Biochemist: One aspartate stands out at this site, at the end of a helix and next to an arginine. The target is bacterial (4S)-4-hydroxy-5-phosphonooxypentane-2,3-dione isomerase: MIAKWIKVRIKPEQRQRFLDAIGVDALGSERDEPGCARFNVLQDVEDENIYYFYEVYADEDAVAAHRAAPHYAVWRAVSDTLDGPVERIECRSVFPADPAYWISG

The starting binder is a nanobody: EVQLVESGGGLVQPGRSLTLSCAASGFTFSRSSAGWYRQAPGKQRELVAAIADDLTFYADSVKGRFTISRDNAKNSIYLQMNSLRPEDTALYYCARGAVSRDKPAKFYWGQGTQVTVSS

Predicted complex (target, then binder):
């Protein structure tokens, strides 16, 4: 399992446009990508303009499938809603180790 | 084979409406995400509208005027375009990812349907 932790800061006046786009990306990933095990969008409790994405994919082919999806293109189209760089942390899943945990969602 | 076929384009006067259709064959769209893109001469292709399940997204330039919808029974998506402007003139494409458990996801485009808004 490949885990991705993404941190973004948004322009406050662009919040709804950002949420509409990432909502389409997250729901499209969850519903249409058999290789996407998780796509959570989280708001920082101390700074409402900071969001985190927690994304989990089965393998590199699943990551490539995500990047080829029309809902990912929606997210790419709104990069001007962001206030600064996208911070990315690439991880391997260590726990839970059982693949069945991830696919039974 | 997966095919996407757009229809409904044409020449219209400013302020008028058109409905674009995108019919798919080769797989069922029931929960798949989809998008409408457009490309004007000399410009890059841009996203116009998208849908995933019950969530929608619109480019700022069309918000409030265009509506994307889906009819799973007809394996089709639509773009209702109201209050058309000359700057909406473009070749309009529908696009989808075909996602299966056995094959890499593939991004499919239709051939496009021309919309020309001119007085």
């Amino acid at each position: 399992m490949i885990a991705k932790w993404i941190k973004v800061r948004i322009k406050p006046e662009q919040r709804q446009r950002f949420l509409d786009a990432i909502g389409v990306d997250a729901l499209g990933s969850e519903r249409d990508e058999p290789g996407c095990a998780r796509f959570n969008v989280l708001q920082d409790v101390e700074d409402e303009n900071i969001y985190y994405f927690y994304e989990v994919y089965a393998d590199e082919d699943a990551v490539a499938a995500h990047r080829a999806a029309p809902h990912y293109a929606v997210w790419r189209a709104v990069s001007d809603t962001l206030d600064g760089p996208v911070e990315r942390i690439e991880c391997r899943s260590v726990f839970p180790a059982d693949p069945a945990y991830w696919i039974s969602g | 084979e997966v095919q996407l076929v757009e229809s409904g384009g044409g020449l219209v006067q400013p302020g008028r409406s058109l409905t674009l259709s995108c019919a798919a064959s080769g797989f069922t769209f029931s929960r798949s995400s989809a998008g409408w893109y457009r490309q004007a001469p000399g410009k890059q292709r841009e996203l116009v509208a998208a849908i995933a399940d019950d969530l929608t997204f619109y480019a700022d330039s069309v918000k409030g005027r265009f509506t994307i919808s889906r009819d799973n029974a007809k394996n089709s998506i639509y773009l209702q375009m109201n209050s058309l402007r000359p700057e909406d003139t473009a070749l309009y494409y529908c696009a989808r990812g075909a996602v299966s458990r056995d094959k890499p996801a593939k991004f499919y485009w239709g051939q496009g349907t021309q919309v020309t808004v001119s007085s």

Structural biologist: Every structure and outcome here is a computational prediction, with no assay behind it. Numbering runs sequentially along each chain, not by an antibody scheme. Your aspartate is target D32, on a mostly helical surface, and it hydrogen-bonds with binder S32 and S33 in CDR1.

Biochemist: What does A52→D do in CDR2?

Structural biologist: It is predicted to be strongly deleterious compared with our baseline, the best design so far. Alanine rests against target V24, whereas the aspartate variant has no reliably placed complex. Burying a charge beside a hydrophobic side chain is probably costly.

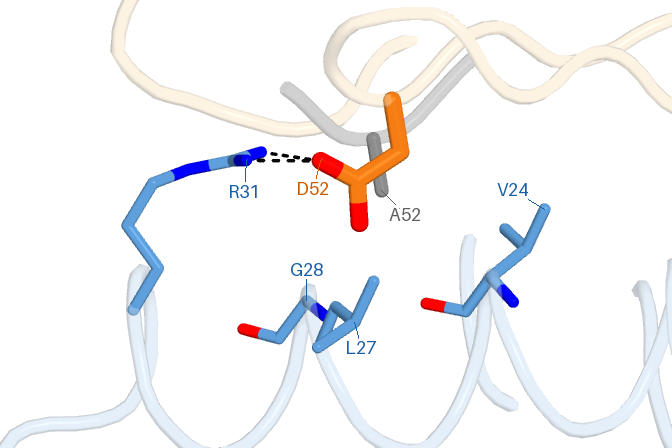
A52→D, with the old side chain gray, the new one orange, and target V24, L27, G28 and R31 blue. In every panel, a dashed line is a polar contact in that particular model; the discussion ignores those that don't recur across predictions.

Biochemist: And G97→I, in CDR3?

Structural biologist: The calculation disfavors it. Glycine only grazes target P70, and with isoleucine the binding mode becomes uncertain. A side chain branching so close to the backbone may fit poorly.

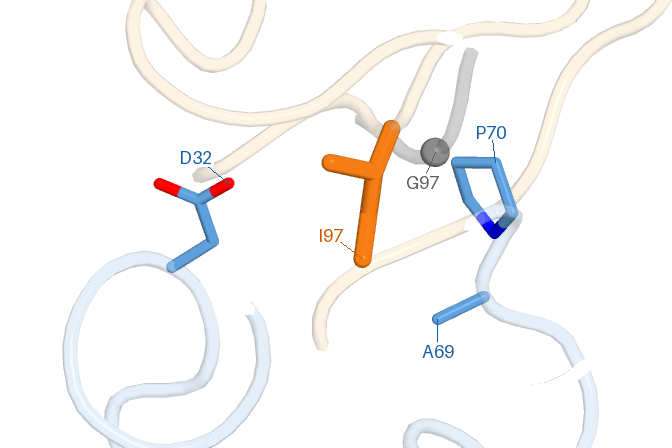
G97→I with target D32, A69 and P70.

Biochemist: How about V99→K, in the same loop?

Structural biologist: It is predicted to be neutral, so valine stays. Valine contacts target D32 and P34. Lysine keeps both, adds target R31 and E33, and hydrogen-bonds to the E30 backbone. Other contacts come and go, with no net benefit.

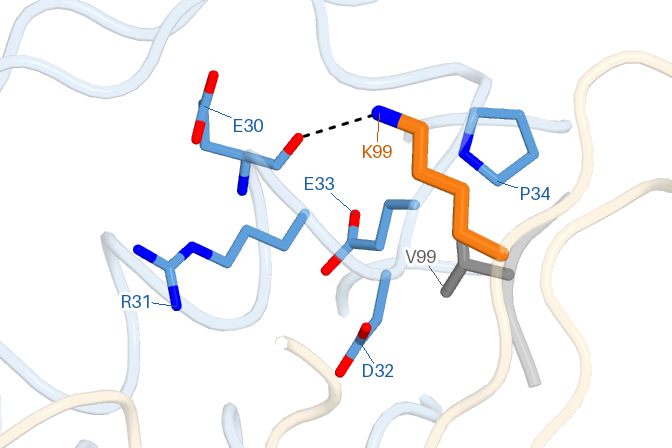
V99→K with target E30 through P34, the old binder laid onto the new pose.

Biochemist: What about an aromatic ring there, V99→F?

Structural biologist: That is predicted to diminish binding. Valine's fit against target D32 and P34 gives way to an uncertain pose. Perhaps a rigid ring cannot adapt as flexible lysine does.

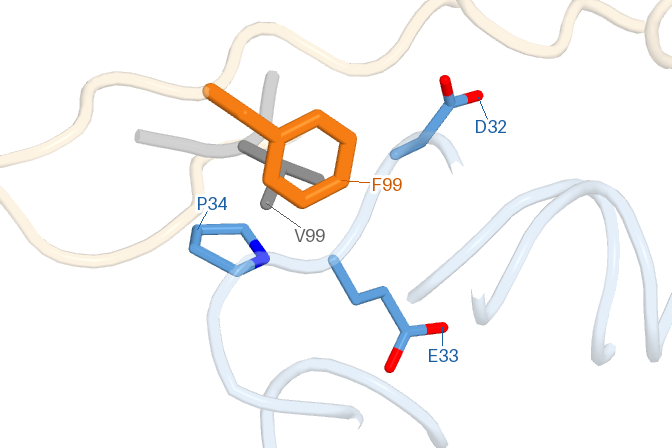
V99→F with target D32, E33 and P34.

Biochemist: What follows from F107→T, later in CDR3?

Structural biologist: This change is computed to be favorable and enters the baseline. Phenylalanine lies against target A68, A69 and P70, while threonine hydrogen-bonds to the A68 backbone. Binder framework residues Y37 and L47 also gain contact with target A73, and CDR2 contacts shift. A small polar group may suit this helix end and let the nanobody settle differently.

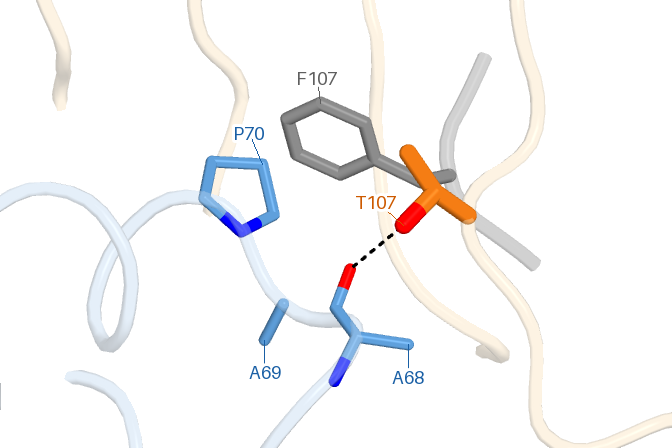
F107→T with target A68, A69 and P70.

Biochemist: How does A34→S fare in CDR1?

Structural biologist: It is far inferior by the score. Alanine just brushes target P70, and serine leaves no dependable pose. So slight a contact doesn't explain the loss; the methyl may instead support the nanobody's own fold.

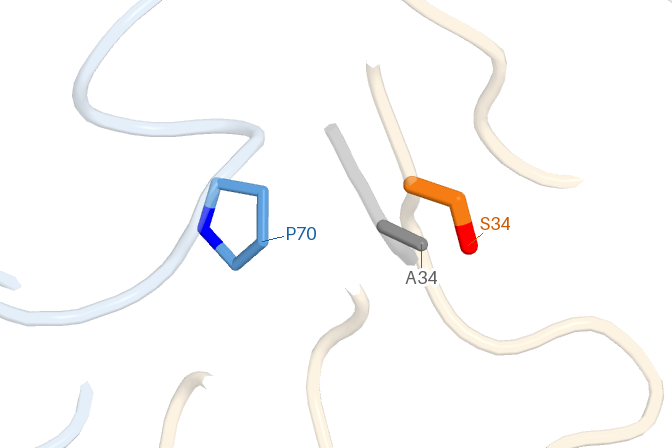
A34→S with target P70.

Biochemist: And V99→F again, now with T107 present?

Structural biologist: It is still computed to be unfavorable. In this baseline valine hardly reaches target P34, while phenylalanine meets target D32, E33, A69 and H71. However, the framework loses target A73, suggesting that the ring undoes the seating gained with T107.

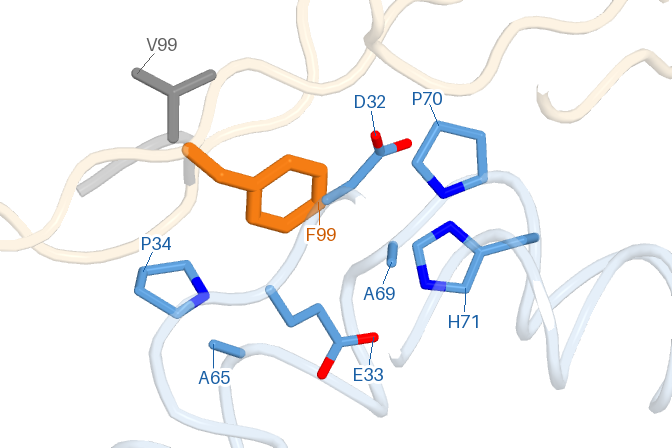
V99→F with target D32, E33, P34, A69 and H71 among the residues drawn.

Biochemist: Back in CDR1, what about A34→P?

Structural biologist: The calculation strongly disfavors it. Alanine's faint touch on target P70 is replaced by an unresolved interface. Proline restricts the backbone and removes an amide hydrogen, which might disturb neighboring binder S33.

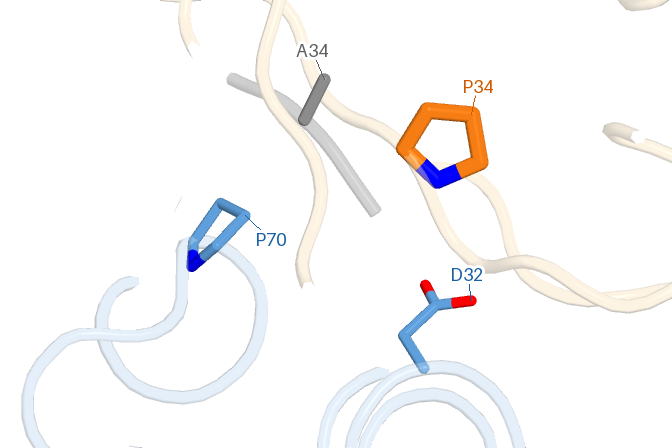
A34→P with target D32 and P70.

Biochemist: What happens with R31→Q in the binder's CDR1?

Structural biologist: Predicted binding diminishes sharply. The binder's arginine sits near target R31, so removing a like charge might seem helpful, yet the glutamine variant cannot be placed with confidence. The contacts don't explain why.

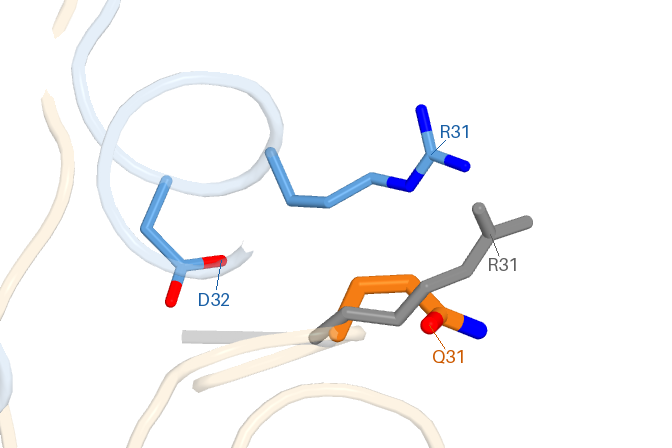
Binder R31→Q with target R31 and D32.

Biochemist: And T107→N in CDR3?

Structural biologist: That step is predicted to be highly deleterious. Threonine bonds to the backbone of target A68, but asparagine yields no convincing complex. Polarity alone seems insufficient, and the hydroxyl's position may matter.

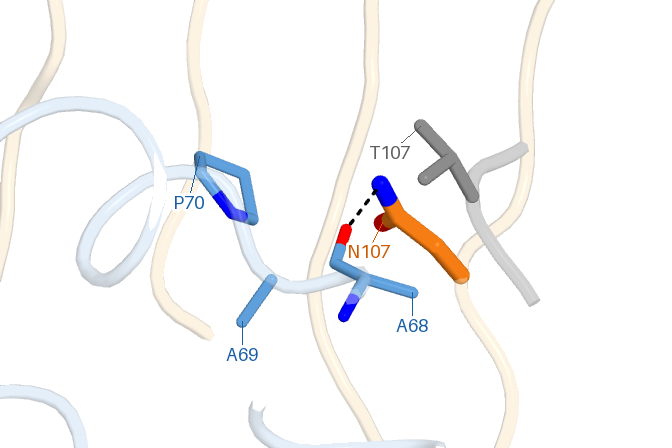
T107→N with target A68, A69 and P70.

Biochemist: What does A52→V do in CDR2?

Structural biologist: It is predicted to boost binding and is carried forward. Alanine now only skims target V24, L27, G28 and D32. Valine nestles against V24, L27 and G28, although binder D53 loses target L27. Glycine leaves room on a helix face, and valine plausibly fills it without aspartate's charge.

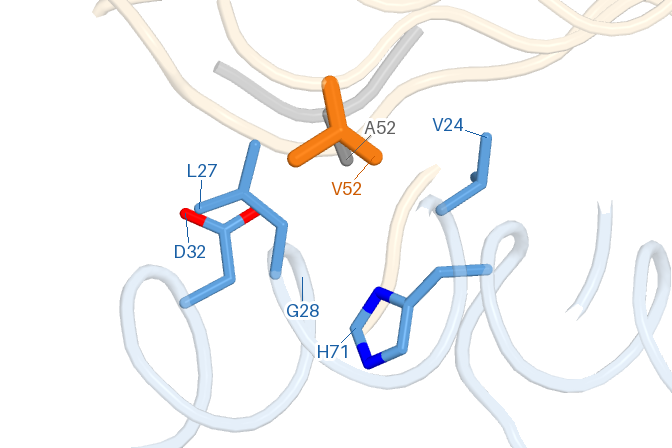
A52→V with target V24, L27, G28, D32 and H71.

Biochemist: How about nearby L55→Q?

Structural biologist: By the score, it is much inferior. Leucine covers target V24 and L27, whereas glutamine scarcely reaches V24. Binder V52 also loses target G28, binder F57 loses target A21, and binder R96 loses its salt bridge to target D32. An amide appears ill suited to this hydrophobic patch.

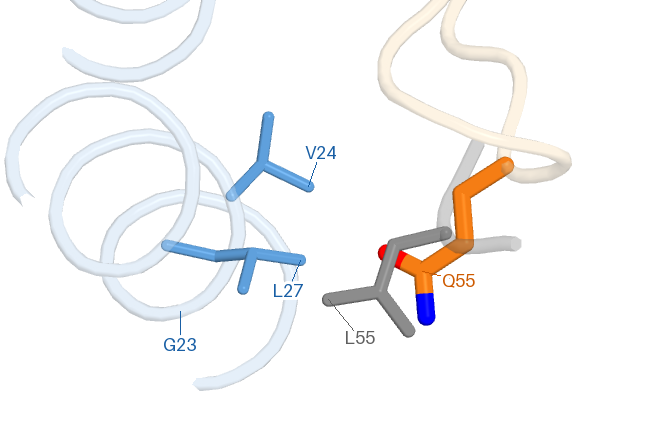
L55→Q with target G23, V24 and L27.

Biochemist: And R31→Y in the binder's CDR1?

Structural biologist: It is computed to be very unfavorable. Again the like-charge pairing with target R31 is removed, and again no trustworthy pose emerges. Arginine may contribute something these contacts don't reveal.

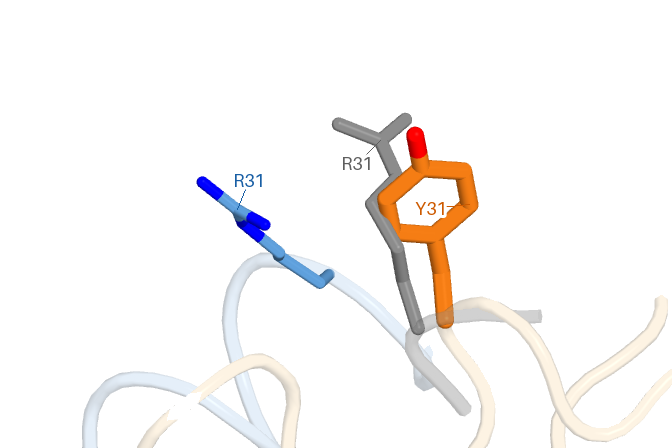
Binder R31→Y with target R31.

Biochemist: What about R101→H in CDR3?

Structural biologist: This is heavily disfavored by the calculation. In the baseline, arginine lies along target P34 and G35 and forms a salt bridge with D59. Histidine retains only P34. Being shorter and mostly uncharged, it probably cannot replace that ionic pairing.

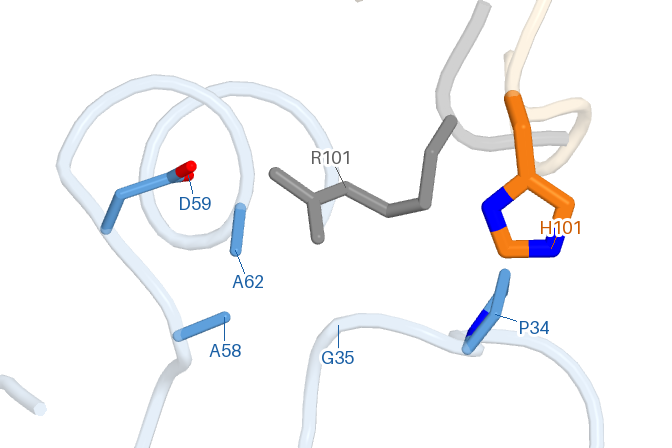
R101→H with target P34, G35, A58, D59 and A62.

Biochemist: How does T56→A fare in CDR2?

Structural biologist: The prediction is neutral, and threonine stays. It only brushes target V24, and alanine makes no consistent contact, so this side chain seems peripheral.

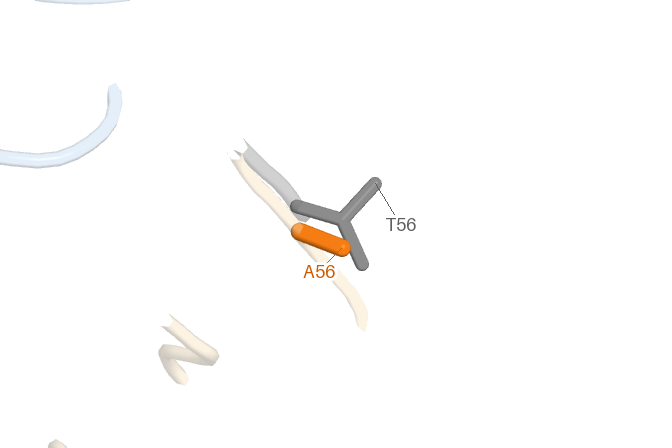
T56→A, with no target residue close enough to draw.

Biochemist: And K106→A in CDR3?

Structural biologist: It is predicted to diminish binding greatly. Lysine makes only glancing contact with target A68, yet alanine leaves the pose in doubt. The contacts offer no explanation, though loop shape or charge could be involved.

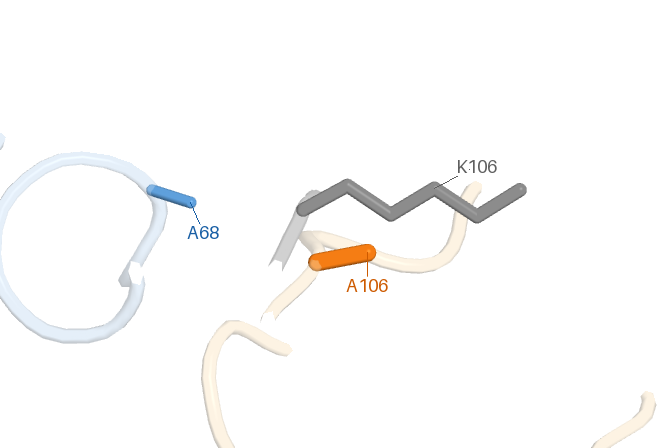
K106→A with target A68, the variant laid onto the earlier design's pose.

Biochemist: What does G97→L do in that loop?

Structural biologist: It is predicted to be beneficial and joins the baseline. Glycine lightly touches target A68, A69 and P70, while leucine presses against D32 and A69. Binder V99 gains packing against target D32 and P34, and binder R31 gains a backbone hydrogen bond with target R31. In exchange, binder R96 loses its bridge to target D32, and binder R101 loses target P34 and G35. Leucine branches farther out than isoleucine and may fill the gap more easily, but those steps use different baselines, so shape is not isolated.

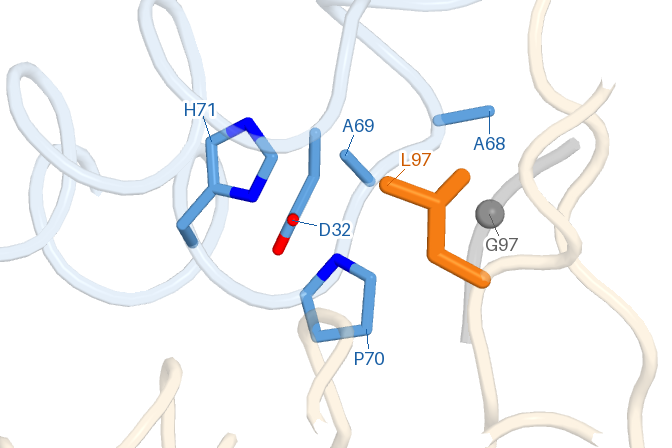
G97→L with target D32, A68, A69, P70 and H71.

Biochemist: Which design is best overall?

Structural biologist: A52→V/G97→L/F107→T is far superior to the start by the score, and its interface is confidently predicted. Its sequence is: EVQLVESGGGLVQPGRSLTLSCAASGFTFSRSSAGWYRQAPGKQRELVAAIVDDLTFYADSVKGRFTISRDNAKNSIYLQMNSLRPEDTALYYCARLAVSRDKPAKTYWGQGTQVTVSS

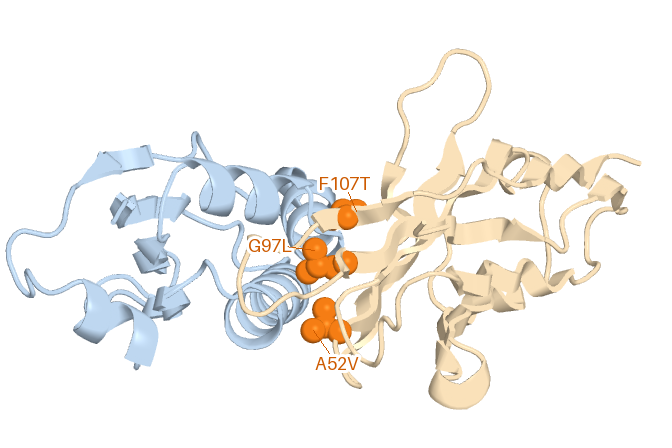
The final complex, with the target pale blue, the binder pale orange and the changed side chains as orange spheres.

Biochemist: So what does this target want from a binder?

Structural biologist: The predictions favor hydrophobic side chains against target V24, L27 and G28, supplied by binder V52 and L55. In CDR3 they favor leucine at 97, between target D32 and A69, and threonine at 107, bonding to the target's A68 backbone.

Several positions carry the modelled interface but are never varied. Binder S33 hydrogen-bonds with target D32 and H71. Binder Y37, L47 and F57 together cover target A73, V74 and V78, while binder D53 and D60 pair with target R31 and R17, respectively.

The predictions also favor keeping binder R31, A34, R101 and K106, although the final contacts only partly account for that. They disfavor aspartate at 52, glutamine at 55, phenylalanine at 99, asparagine at 107 and, at least in the starting design, isoleucine at 97.